Biochemist: The target is a nucleotide kinase, and the binder is a minibinder. Here are the two sequences.

Target: MINKELKFIADYYGLENQLGKCIEELNELVEALSCKNIDHVQEEVADVENMLEQIKYLLGLSDYSIRCIRLGKTFRQLTRMVNQDPSIAVKIQALRTADNKEPGYDSVNEPKHYKLDGLDIESIDVIRAVLGENGFKAFCRGNALKYLIRADNKGGLEDLEKARVYLSWEIDGRNPNESKTKTYEEK

Starting binder: MKNFSREQIITIFEKILSFLEKMGDEDSEGMIQFLREALEEADEMSDQELKETLMNVRDFLLNGA

Computed backbone of the complex, before any changes:
């Protein structure tokens, strides 16, 4: 949470004023970086950090939401770097593995893509609950399309089986085929 | 989105992590590590922070397909 003194300053000046001040500090940081003056950079970084704390408070932005977004962006960036330069994959995996030495957490060394019948039904129901019915159907459709497109170039039959599984889950959503396409109601 | 309790959110992270690990898709490696780190930090996170982490996971599931 924001420091109480920074909160007081933010409340005193208000959002419009502090947005303008933050822009000023950002411009000064750009200048300090361009001049490569380490002391000026350090000073402007401190000023920008204080302004960002105030802006987050005034806009109601959660520190943990931002931290989660940063973590996700960092992971996606590392994934892109590995795709462009596979030689760094071992180092990145070592960093990740050292942080996750819990038992049953060692799935990185297990080839799972050919064993679909081991999927936990509870896991897919959890995904449905998190996404809601419409989101779940989109998730299933998107993954089915991905595997259909990849099948000739990568996974072959296994990718086709994955696509079929995702399509089956979409069909069996909140209103599966039990709505009955066949009705023998006599008149 | 359904309003989940703290324990439910942690279980959701565990189950989604297990699902992604079993699928073995390289596109999921970033989210797998994100979930591992979130589970490691979960005891230090507030309920609101866990809920916001769950939104990030949800966004990945919807946009990473």
């Amino acid at each position: 949470m924001i420091n109480k003194e920074l909160k007081f300053i933010a409340d005193y000046y208000g959002l419009e004023n502090q947005l303008g001040k933050c822009i000023e500090e950002l411009n000064e940081l750009v200048e300090a970086l361009s001049c490569k003056n380490i002391d000026h950079v350090q000073e402007e970084v401190a000023d920008v950090e204080n302004m960002l704390e105030q802006i987050k408070y005034l806009l109601g932005l959660s520190d943990y939401s931002i931290r989660c977004i940063r973590l996700g962006k960092t992971f996606r960036q590392l994934t892109r770097m590995v795709n462009q330069d596979p030689s760094i994959a071992v180092k990145i995996q070592a960093l990740r593995t050292a942080d996750n030495k819990e038992p049953g957490y060692d799935s990185v060394n297990e080839p799972k893509h050919y064993k679909l019948d081991g999927l936990d039904i509870e896991s897919i129901d959890v995904i449905r609950a998190v996404l809601g019915e419409n989101g779940f159907k989109a998730f299933c459709r998107g993954n089915a399309l991905k595997y259909l497109i990849r099948a000739d170039n990568k996974g072959g039959l296994e990718d086709l089986e994955k696509a079929r599984v995702y399509l089956s889950w979409e069909i069996d959503g909140r209103n599966p085929n039990e709505s009955k396409t066949k009705t023998y109601e006599e008149k | 989105m359904k309003n989940f309790s703290r324990e439910q959110i942690i279980t959701i992270f565990e189950k989604i992590l297990s699902f992604l690990e079993k699928m073995g898709d390289e596109d999921s490696e970033g989210m797998i590590q994100f979930l591992r780190e979130a589970l490691e930090e979960a005891d230090e996170m507030s309920d609101q922070e866990l809920k916001e982490t769950l939104m990030n996971v949800r966004d990945f599931l919807l946009n990473g397909a």

Structural biologist: Everything here is computed, not measured: a structure prediction model supplies the poses, and its scoring of the interface supplies each call on binding.

Biochemist: Take E37R and E41Q, both on helix 2 of the binder. E37 has no steady contact with the target, while E41 forms a salt bridge with the target's R67. What happens when both change?

Structural biologist: Predicted affinity is essentially unchanged, so neither change is carried forward. R37 only grazes the target's L71, and Q41 only grazes Y64. Glutamine is neutral, so the salt bridge is gone, but its loss doesn't register in this pairing.

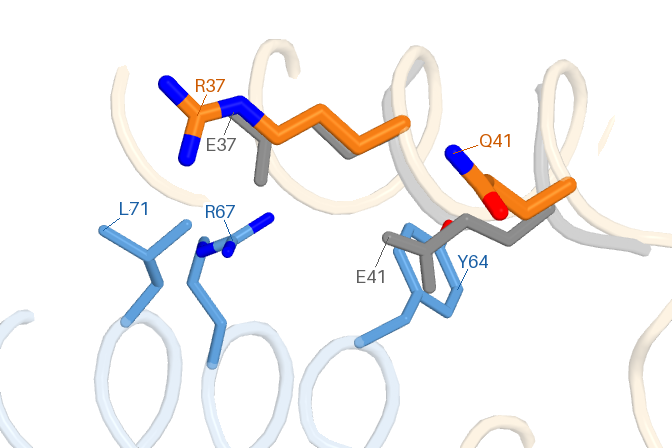
Close-up of E37R and E41Q, with the old binder laid onto the new pose, near the target's Y64, R67 and L71; old side chains are gray, new ones orange and target residues blue. In every panel, a dashed line is a polar contact in that particular model; only those that persist from model to model count as bonds in the text.

Biochemist: Next, F34L and E44K on helix 2, with F60Y on helix 3. F34 rests against the target's C68 and L71; E44 and F60 have no steady contact. How does this variant do?

Structural biologist: It is predicted to strengthen binding, and all three changes go into the best design so far. The modelled pose moves. L34 now lies against the target's Y64, R67 and C68, Y60 reaches L71, and K44 just brushes M1. The binder's D25 also gains a salt bridge with K162. Leucine keeps position 34 greasy with less bulk, which may help, but the three changes can't be separated.

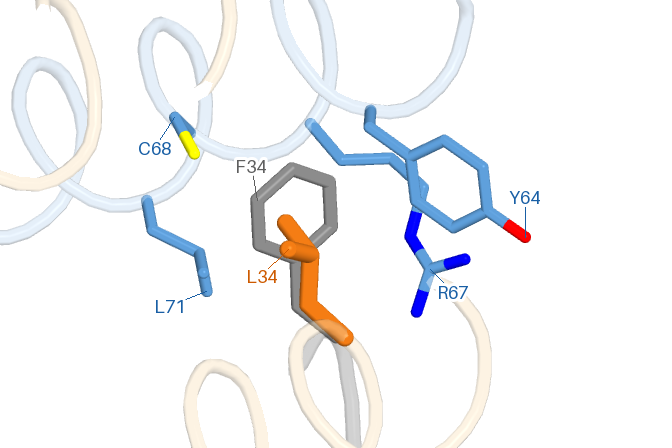
Close-up of F34L, with the old binder laid onto the new pose, near the target's Y64, R67, C68 and L71.

Biochemist: Now K2R near the start of the chain, F19H on helix 1 and D25T in the loop after it. K2 touches nothing steadily. F19 sits among the target's L119, I124, I127, F139, Y166 and W169. D25 forms salt bridges with K146, R150 and K162, and hydrogen-bonds to Y147. Does the variant hold up?

Structural biologist: The prediction is a tie, and the best design so far stays in place. H19 keeps I127, Y166 and W169 and hydrogen-bonds to Y166. T25 gives up the salt bridges but still touches Y147 and R150, and M23 picks up contacts with V165 and W169. Those gains may offset the lost charge pairing.

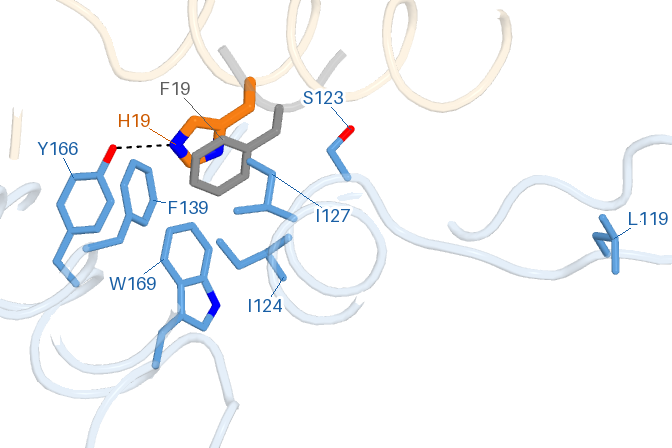
Close-up of F19H near the target's L119, S123, I124, I127, F139, Y166 and W169.

Biochemist: What if D25T comes with I16V instead? I16, on helix 1, only skims the target's I127, and D25 has the salt bridges just described.

Structural biologist: This variant is predicted to weaken binding, and it is set aside. V16 skims I127 much as before, while T25 keeps only Y147. Threonine has no charge to offer the target's basic K146, R150 and K162, a likely contributor to the loss.

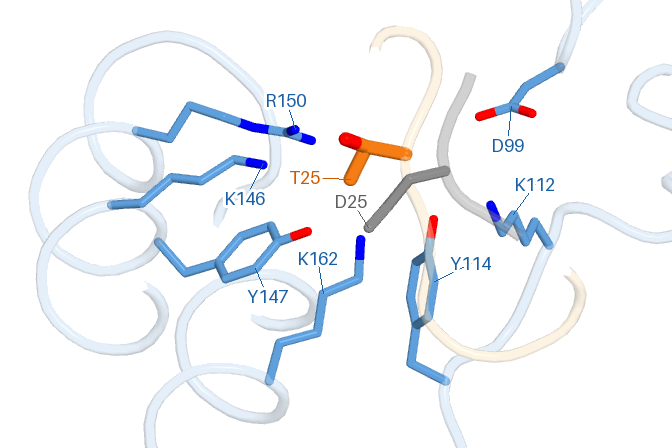
Close-up of D25T near the target's D99, K112, Y114, K146, Y147, R150 and K162.

Biochemist: Let's move to helix 3, with N56E alongside K2R. N56 hydrogen-bonds to the target's S65 and lies against S65, C68 and I69. K2 is still free of the target.

Structural biologist: The complex is predicted to be destabilized, so the best design so far stands. E56 has no steady contact, the pose moves, and D25 loses its salt bridge with K162. K2R was also present in the variant that tied, so N56E is the likelier cause. A longer, charged side chain seems a poor replacement for asparagine here.

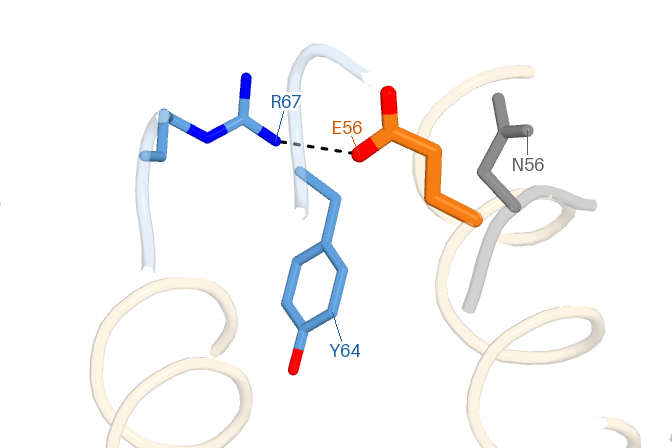
Close-up of N56E, with the old binder laid onto the new pose, near the target's Y64 and R67.

Biochemist: And F19H with D25T, leaving K2 alone? The old residues are the same: F19 in its greasy, aromatic pocket, D25 facing the basic residues.

Structural biologist: Predicted affinity again comes out level, and nothing is carried forward. H19 touches I127, Y166 and W169, with a hydrogen bond to Y166, and T25 rests on Y147 and R150. Because the result matches the variant that included K2R, that change looks neutral in this setting.

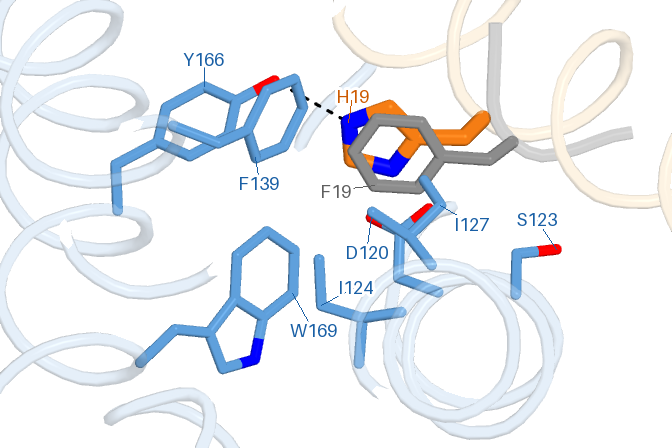
Close-up of F19H near the target's D120, S123, I124, I127, F139, Y166 and W169.

Biochemist: Consider I16L on helix 1 with L34E and E37K on helix 2. I16 skims I127, and L34 covers the target's Y64, R67 and C68. In the best design so far, E37 forms a salt bridge with R67 and a backbone hydrogen bond to Y64.

Structural biologist: There is no real change in predicted binding, and the best design so far remains. E34 takes over a salt bridge with R67, while K37 loses steady contact, as might be expected of a positive charge near an arginine. L16 gains V126 and I127. One acid near R67 may be standing in for another.

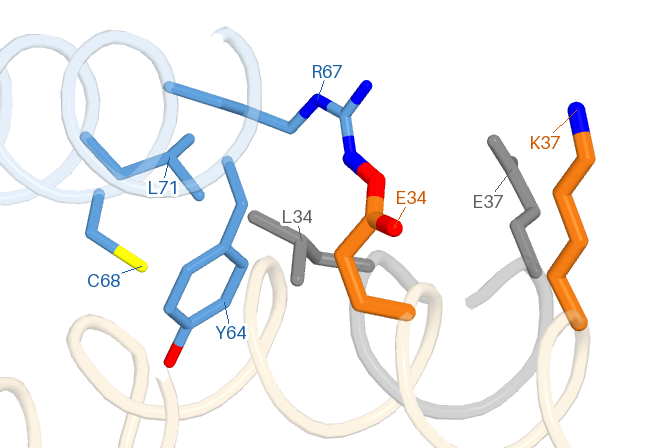
Close-up of L34E and E37K near the target's Y64, R67, C68 and L71.

Biochemist: How about tryptophan at two positions, F19W and D25W, plus E49Q on helix 3? F19 and D25 have the contacts already described, and E49 lies against the target's S62.

Structural biologist: Predicted affinity is much lower, and the variant is dropped. W19 keeps I127, F139 and W169 but loses L119, I124 and Y166. W25 has no steady contact, and Q49 still meets S62. The missing charge at position 25 probably matters, though the bulkier W19 could too.

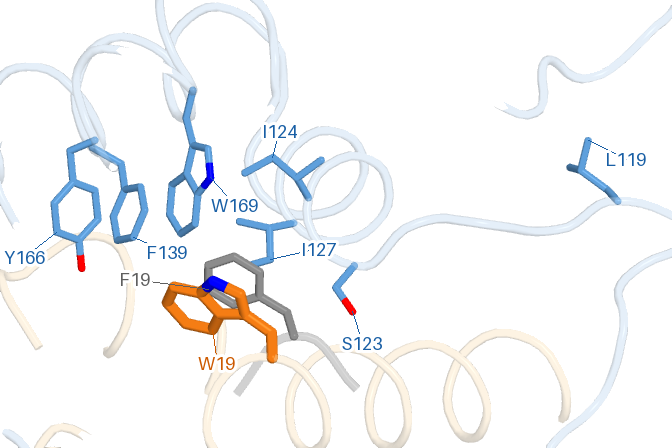
Close-up of F19W near the target's L119, S123, I124, I127, F139, Y166 and W169.

Biochemist: Now D25T and N56E together. That touches both the loop facing K146 and R150 and the asparagine that hydrogen-bonds to S65.

Structural biologist: Binding is predicted to weaken severely, and neither change is kept. T25 retains only Y147, E56 only I69, and the pose moves. The salt bridges and the hydrogen bond to S65 are lost together, which plausibly explains much of the drop.

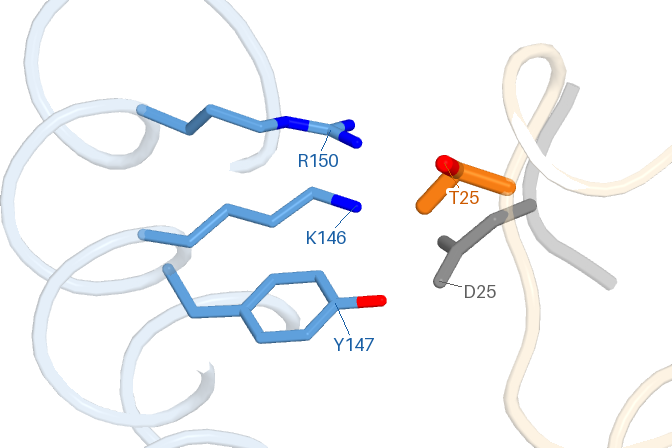
Close-up of D25T, with the old binder laid onto the new pose, near the target's K146, Y147 and R150.

Biochemist: Next come F19L on helix 1 and M55L on helix 3. F19 has the same greasy, aromatic surroundings, and M55 has no steady contact.

Structural biologist: This variant is predicted to stabilize the complex, and both changes join the best design so far. L19 still lies against L119, I127, F139 and W169, though it gives up I124 and Y166. M23 gains V165, and K15 swaps its salt bridges for a hydrogen bond to S123. Leucine is smaller but still apolar, so it suits the pocket. The contacts alone don't explain the gain, and M55L may share in it.

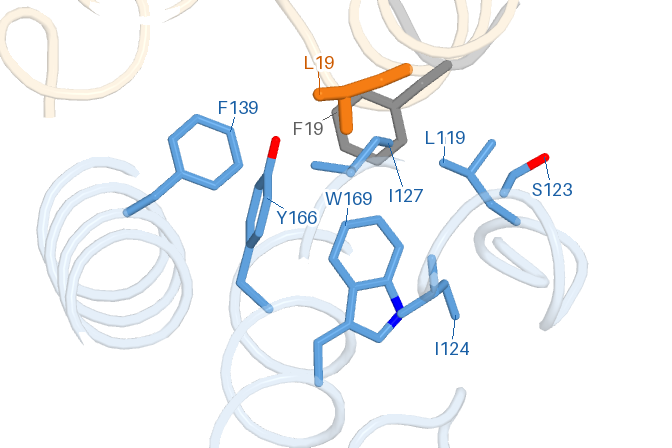
Close-up of F19L near the target's L119, S123, I124, I127, F139, Y166 and W169.

Biochemist: On this new background, what do Q8E, D25T and N56E do? Q8, on helix 1, is free of the target. D25 now forms salt bridges with K146 and R150, and N56 keeps its contacts with S65, C68 and I69.

Structural biologist: The complex is predicted to be strongly destabilized, so the best design so far is unchanged. T25 touches only Y147, and neither E8 nor E56 has a steady contact. The pose moves as well. As before, losing the charge pairs and the S65 hydrogen bond is the likeliest reason.

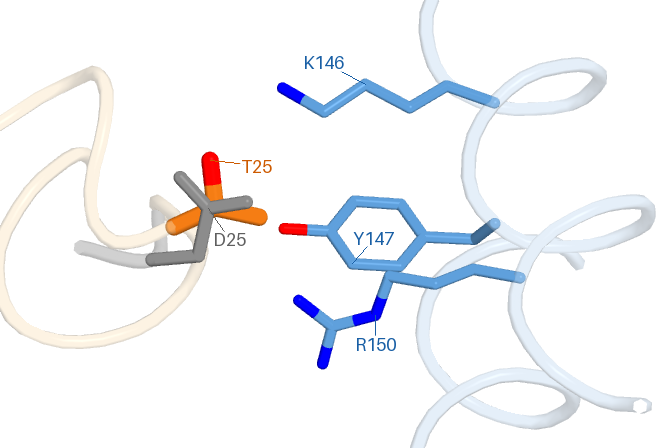
Close-up of D25T, with the old binder laid onto the new pose, near the target's K146, Y147 and R150.

Biochemist: Suppose N56 is left alone and D25T is paired with T11I. T11, on helix 1, has no steady contact.

Structural biologist: Predicted affinity still falls a long way, and the variant goes no further. T25 rests on K146 and Y147 without a salt bridge, and D27 loses its own with R96. I11 touches nothing steadily. The lost charge pairing fits the result, but T11I can't be cleared.

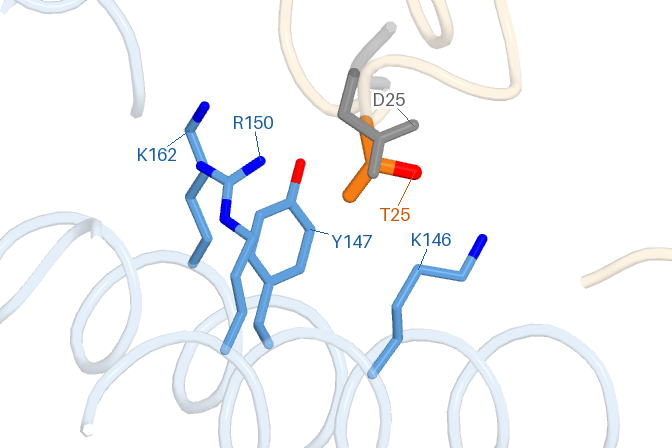
Close-up of D25T near the target's K146, Y147, R150 and K162.

Biochemist: Then the reverse: D25 stays, and K2R, T11I and N56E go in. Only N56 has steady contacts to lose.

Structural biologist: Binding is again predicted to be far weaker, and none of these changes is adopted. E56 loses S65, C68 and I69, the pose moves, and L19 lets go of F139. R2 just brushes A129, and I11 stays free. N56E is the natural suspect, since its contacts are the ones that vanish, but T11I is present too.

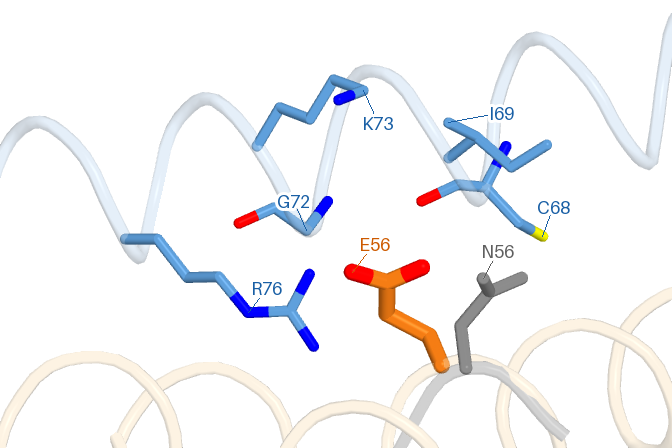
Close-up of N56E, with the old binder laid onto the new pose, near the target's C68, I69, G72, K73 and R76.

Biochemist: Try G24Y in the loop, L34Q on helix 2 and T53I on helix 3. G24 makes a backbone hydrogen bond to K162. L34 covers Y64, R67 and C68. T53 hydrogen-bonds to S62, rests on Y64, and bonds to S65 through its backbone.

Structural biologist: A large loss of affinity is predicted, and the best design so far holds. Y24 keeps the K162 bond and adds Y114, but Q34 only grazes L71 and G72, and I53 trades its hydrogen bonds for contact with C68. A polar side chain at 34 and a greasy one at 53 each appear mismatched, with no way to divide the blame.

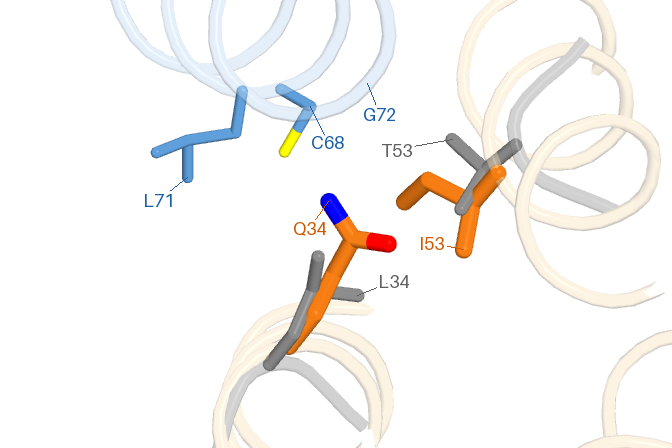
Close-up of L34Q and T53I, with the old binder laid onto the new pose, near the target's C68, L71 and G72.

Biochemist: What about D25T and N56E as a pair on the current background, without Q8E?

Structural biologist: It is predicted to weaken binding drastically, and it is rejected. The model doesn't settle on a trustworthy pose, so there are no new contacts to interpret. What can be said is that the old salt bridges and the S65 hydrogen bond are no longer supported.

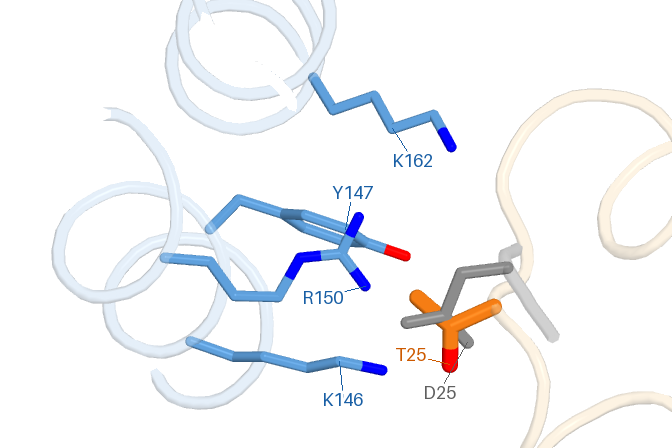
Close-up of D25T, with the variant laid onto the earlier design's pose, near the target's K146, Y147, R150 and K162.

Biochemist: Now K15Y on helix 1, E37Y on helix 2 and N56S on helix 3. K15 hydrogen-bonds to S123 and lies along V126. E37 pairs with R67, and N56 bonds to S65.

Structural biologist: The complex is predicted to be much less stable, and these changes are left out. Y15 moves to I121. Y37 actually gains, touching Y64, R67, C68 and L71 and hydrogen-bonding to R67. S56 bonds to R76 but loses S65, C68 and I69. The losses at 15 and 56 may outweigh the gain at 37, though nothing isolates them.

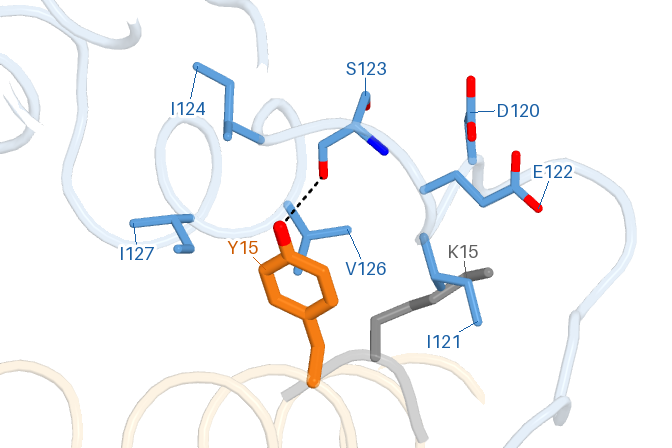
Close-up of K15Y near the target's D120, I121, E122, S123, I124, V126 and I127.

Biochemist: Toward the end of helix 3, take L61Y and G64V. L61 lies against the target's L131 and F139, and G64 only skims F75.

Structural biologist: Predicted affinity is far lower, so the best design so far keeps both old residues. Y61 holds F139 but loses L131, V64 settles against F75, and L19 loses F139. The added bulk may disturb this greasy patch, but the variant can't say which change does it.

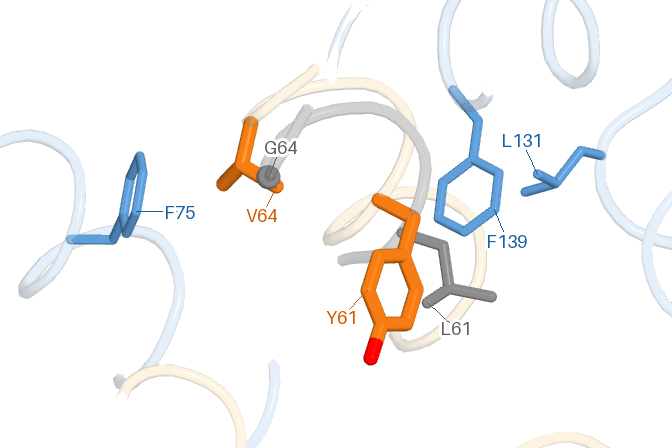
Close-up of L61Y and G64V near the target's F75, L131 and F139.

Biochemist: And L19H with R58Y? L19 sits against L119, I127, F139 and W169, and R58, on helix 3, against V130 and L131.

Structural biologist: Binding is predicted to suffer badly, and neither change is retained. The model gives no reliable pose, so new contacts can't be read. Histidine is more polar than leucine and may suit the pocket less, but R58Y could be equally responsible.

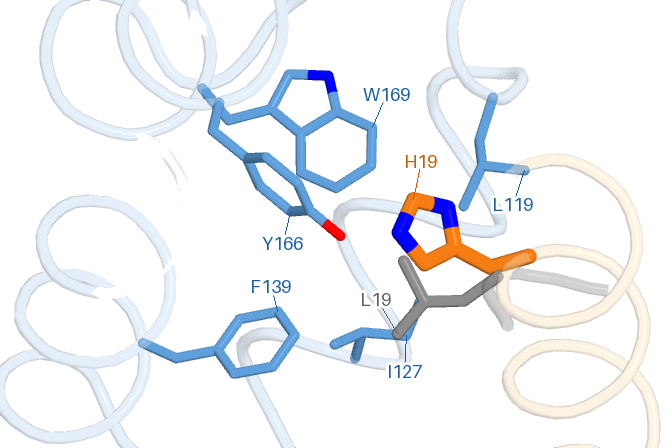
Close-up of L19H, with the variant laid onto the earlier design's pose, near the target's L119, I127, F139, Y166 and W169.

Biochemist: That was the last variant. Which design is the overall best?

Structural biologist: The one carrying F34L, E44K, F60Y, F19L and M55L. Its predicted affinity is far higher than the starting design's, and the model is confident in its interface.

Final binder: MKNFSREQIITIFEKILSLLEKMGDEDSEGMIQLLREALEEADKMSDQELKETLLNVRDYLLNGA

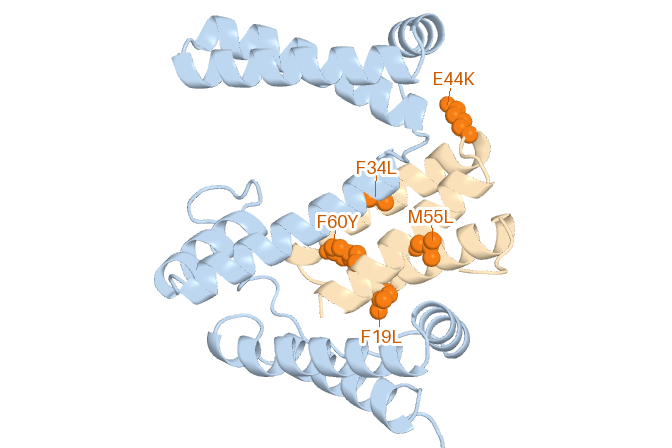
The whole final complex, with the target in pale blue, the binder in pale orange and the side chains that differ from the start as orange spheres.

Biochemist: So what does this target want from a binder?

Structural biologist: The predictions favor an apolar side chain at 19, facing L119, I127, F139 and W169. Leucine is in the best design; histidine only ties on the older background, and tryptophan appears only in a variant that loses badly. L61 and L62 extend the greasy contact to L131, F139 and G135.

At 25, they favor an acid facing K146 and R150. Threonine never improves on it, and merely ties when paired with F19H. At 56, asparagine is the one to keep: every variant with glutamate there is predicted to bind worse, and so is the one with serine, though always alongside other changes.

Biochemist: And the helix 2 face?

Structural biologist: Leucine at 34 suits Y64, R67 and C68, and an acid nearby can pair with R67. Position 37 looks more forgiving, since arginine and lysine both appear in variants that tie. K15 and T53, which hydrogen-bond to S123 and S62, are best left alone until they are tested singly. What to avoid is losing the charge at 25, putting an acid at 56, or adding bulk around 61 and 64, with the last resting on a single combined variant.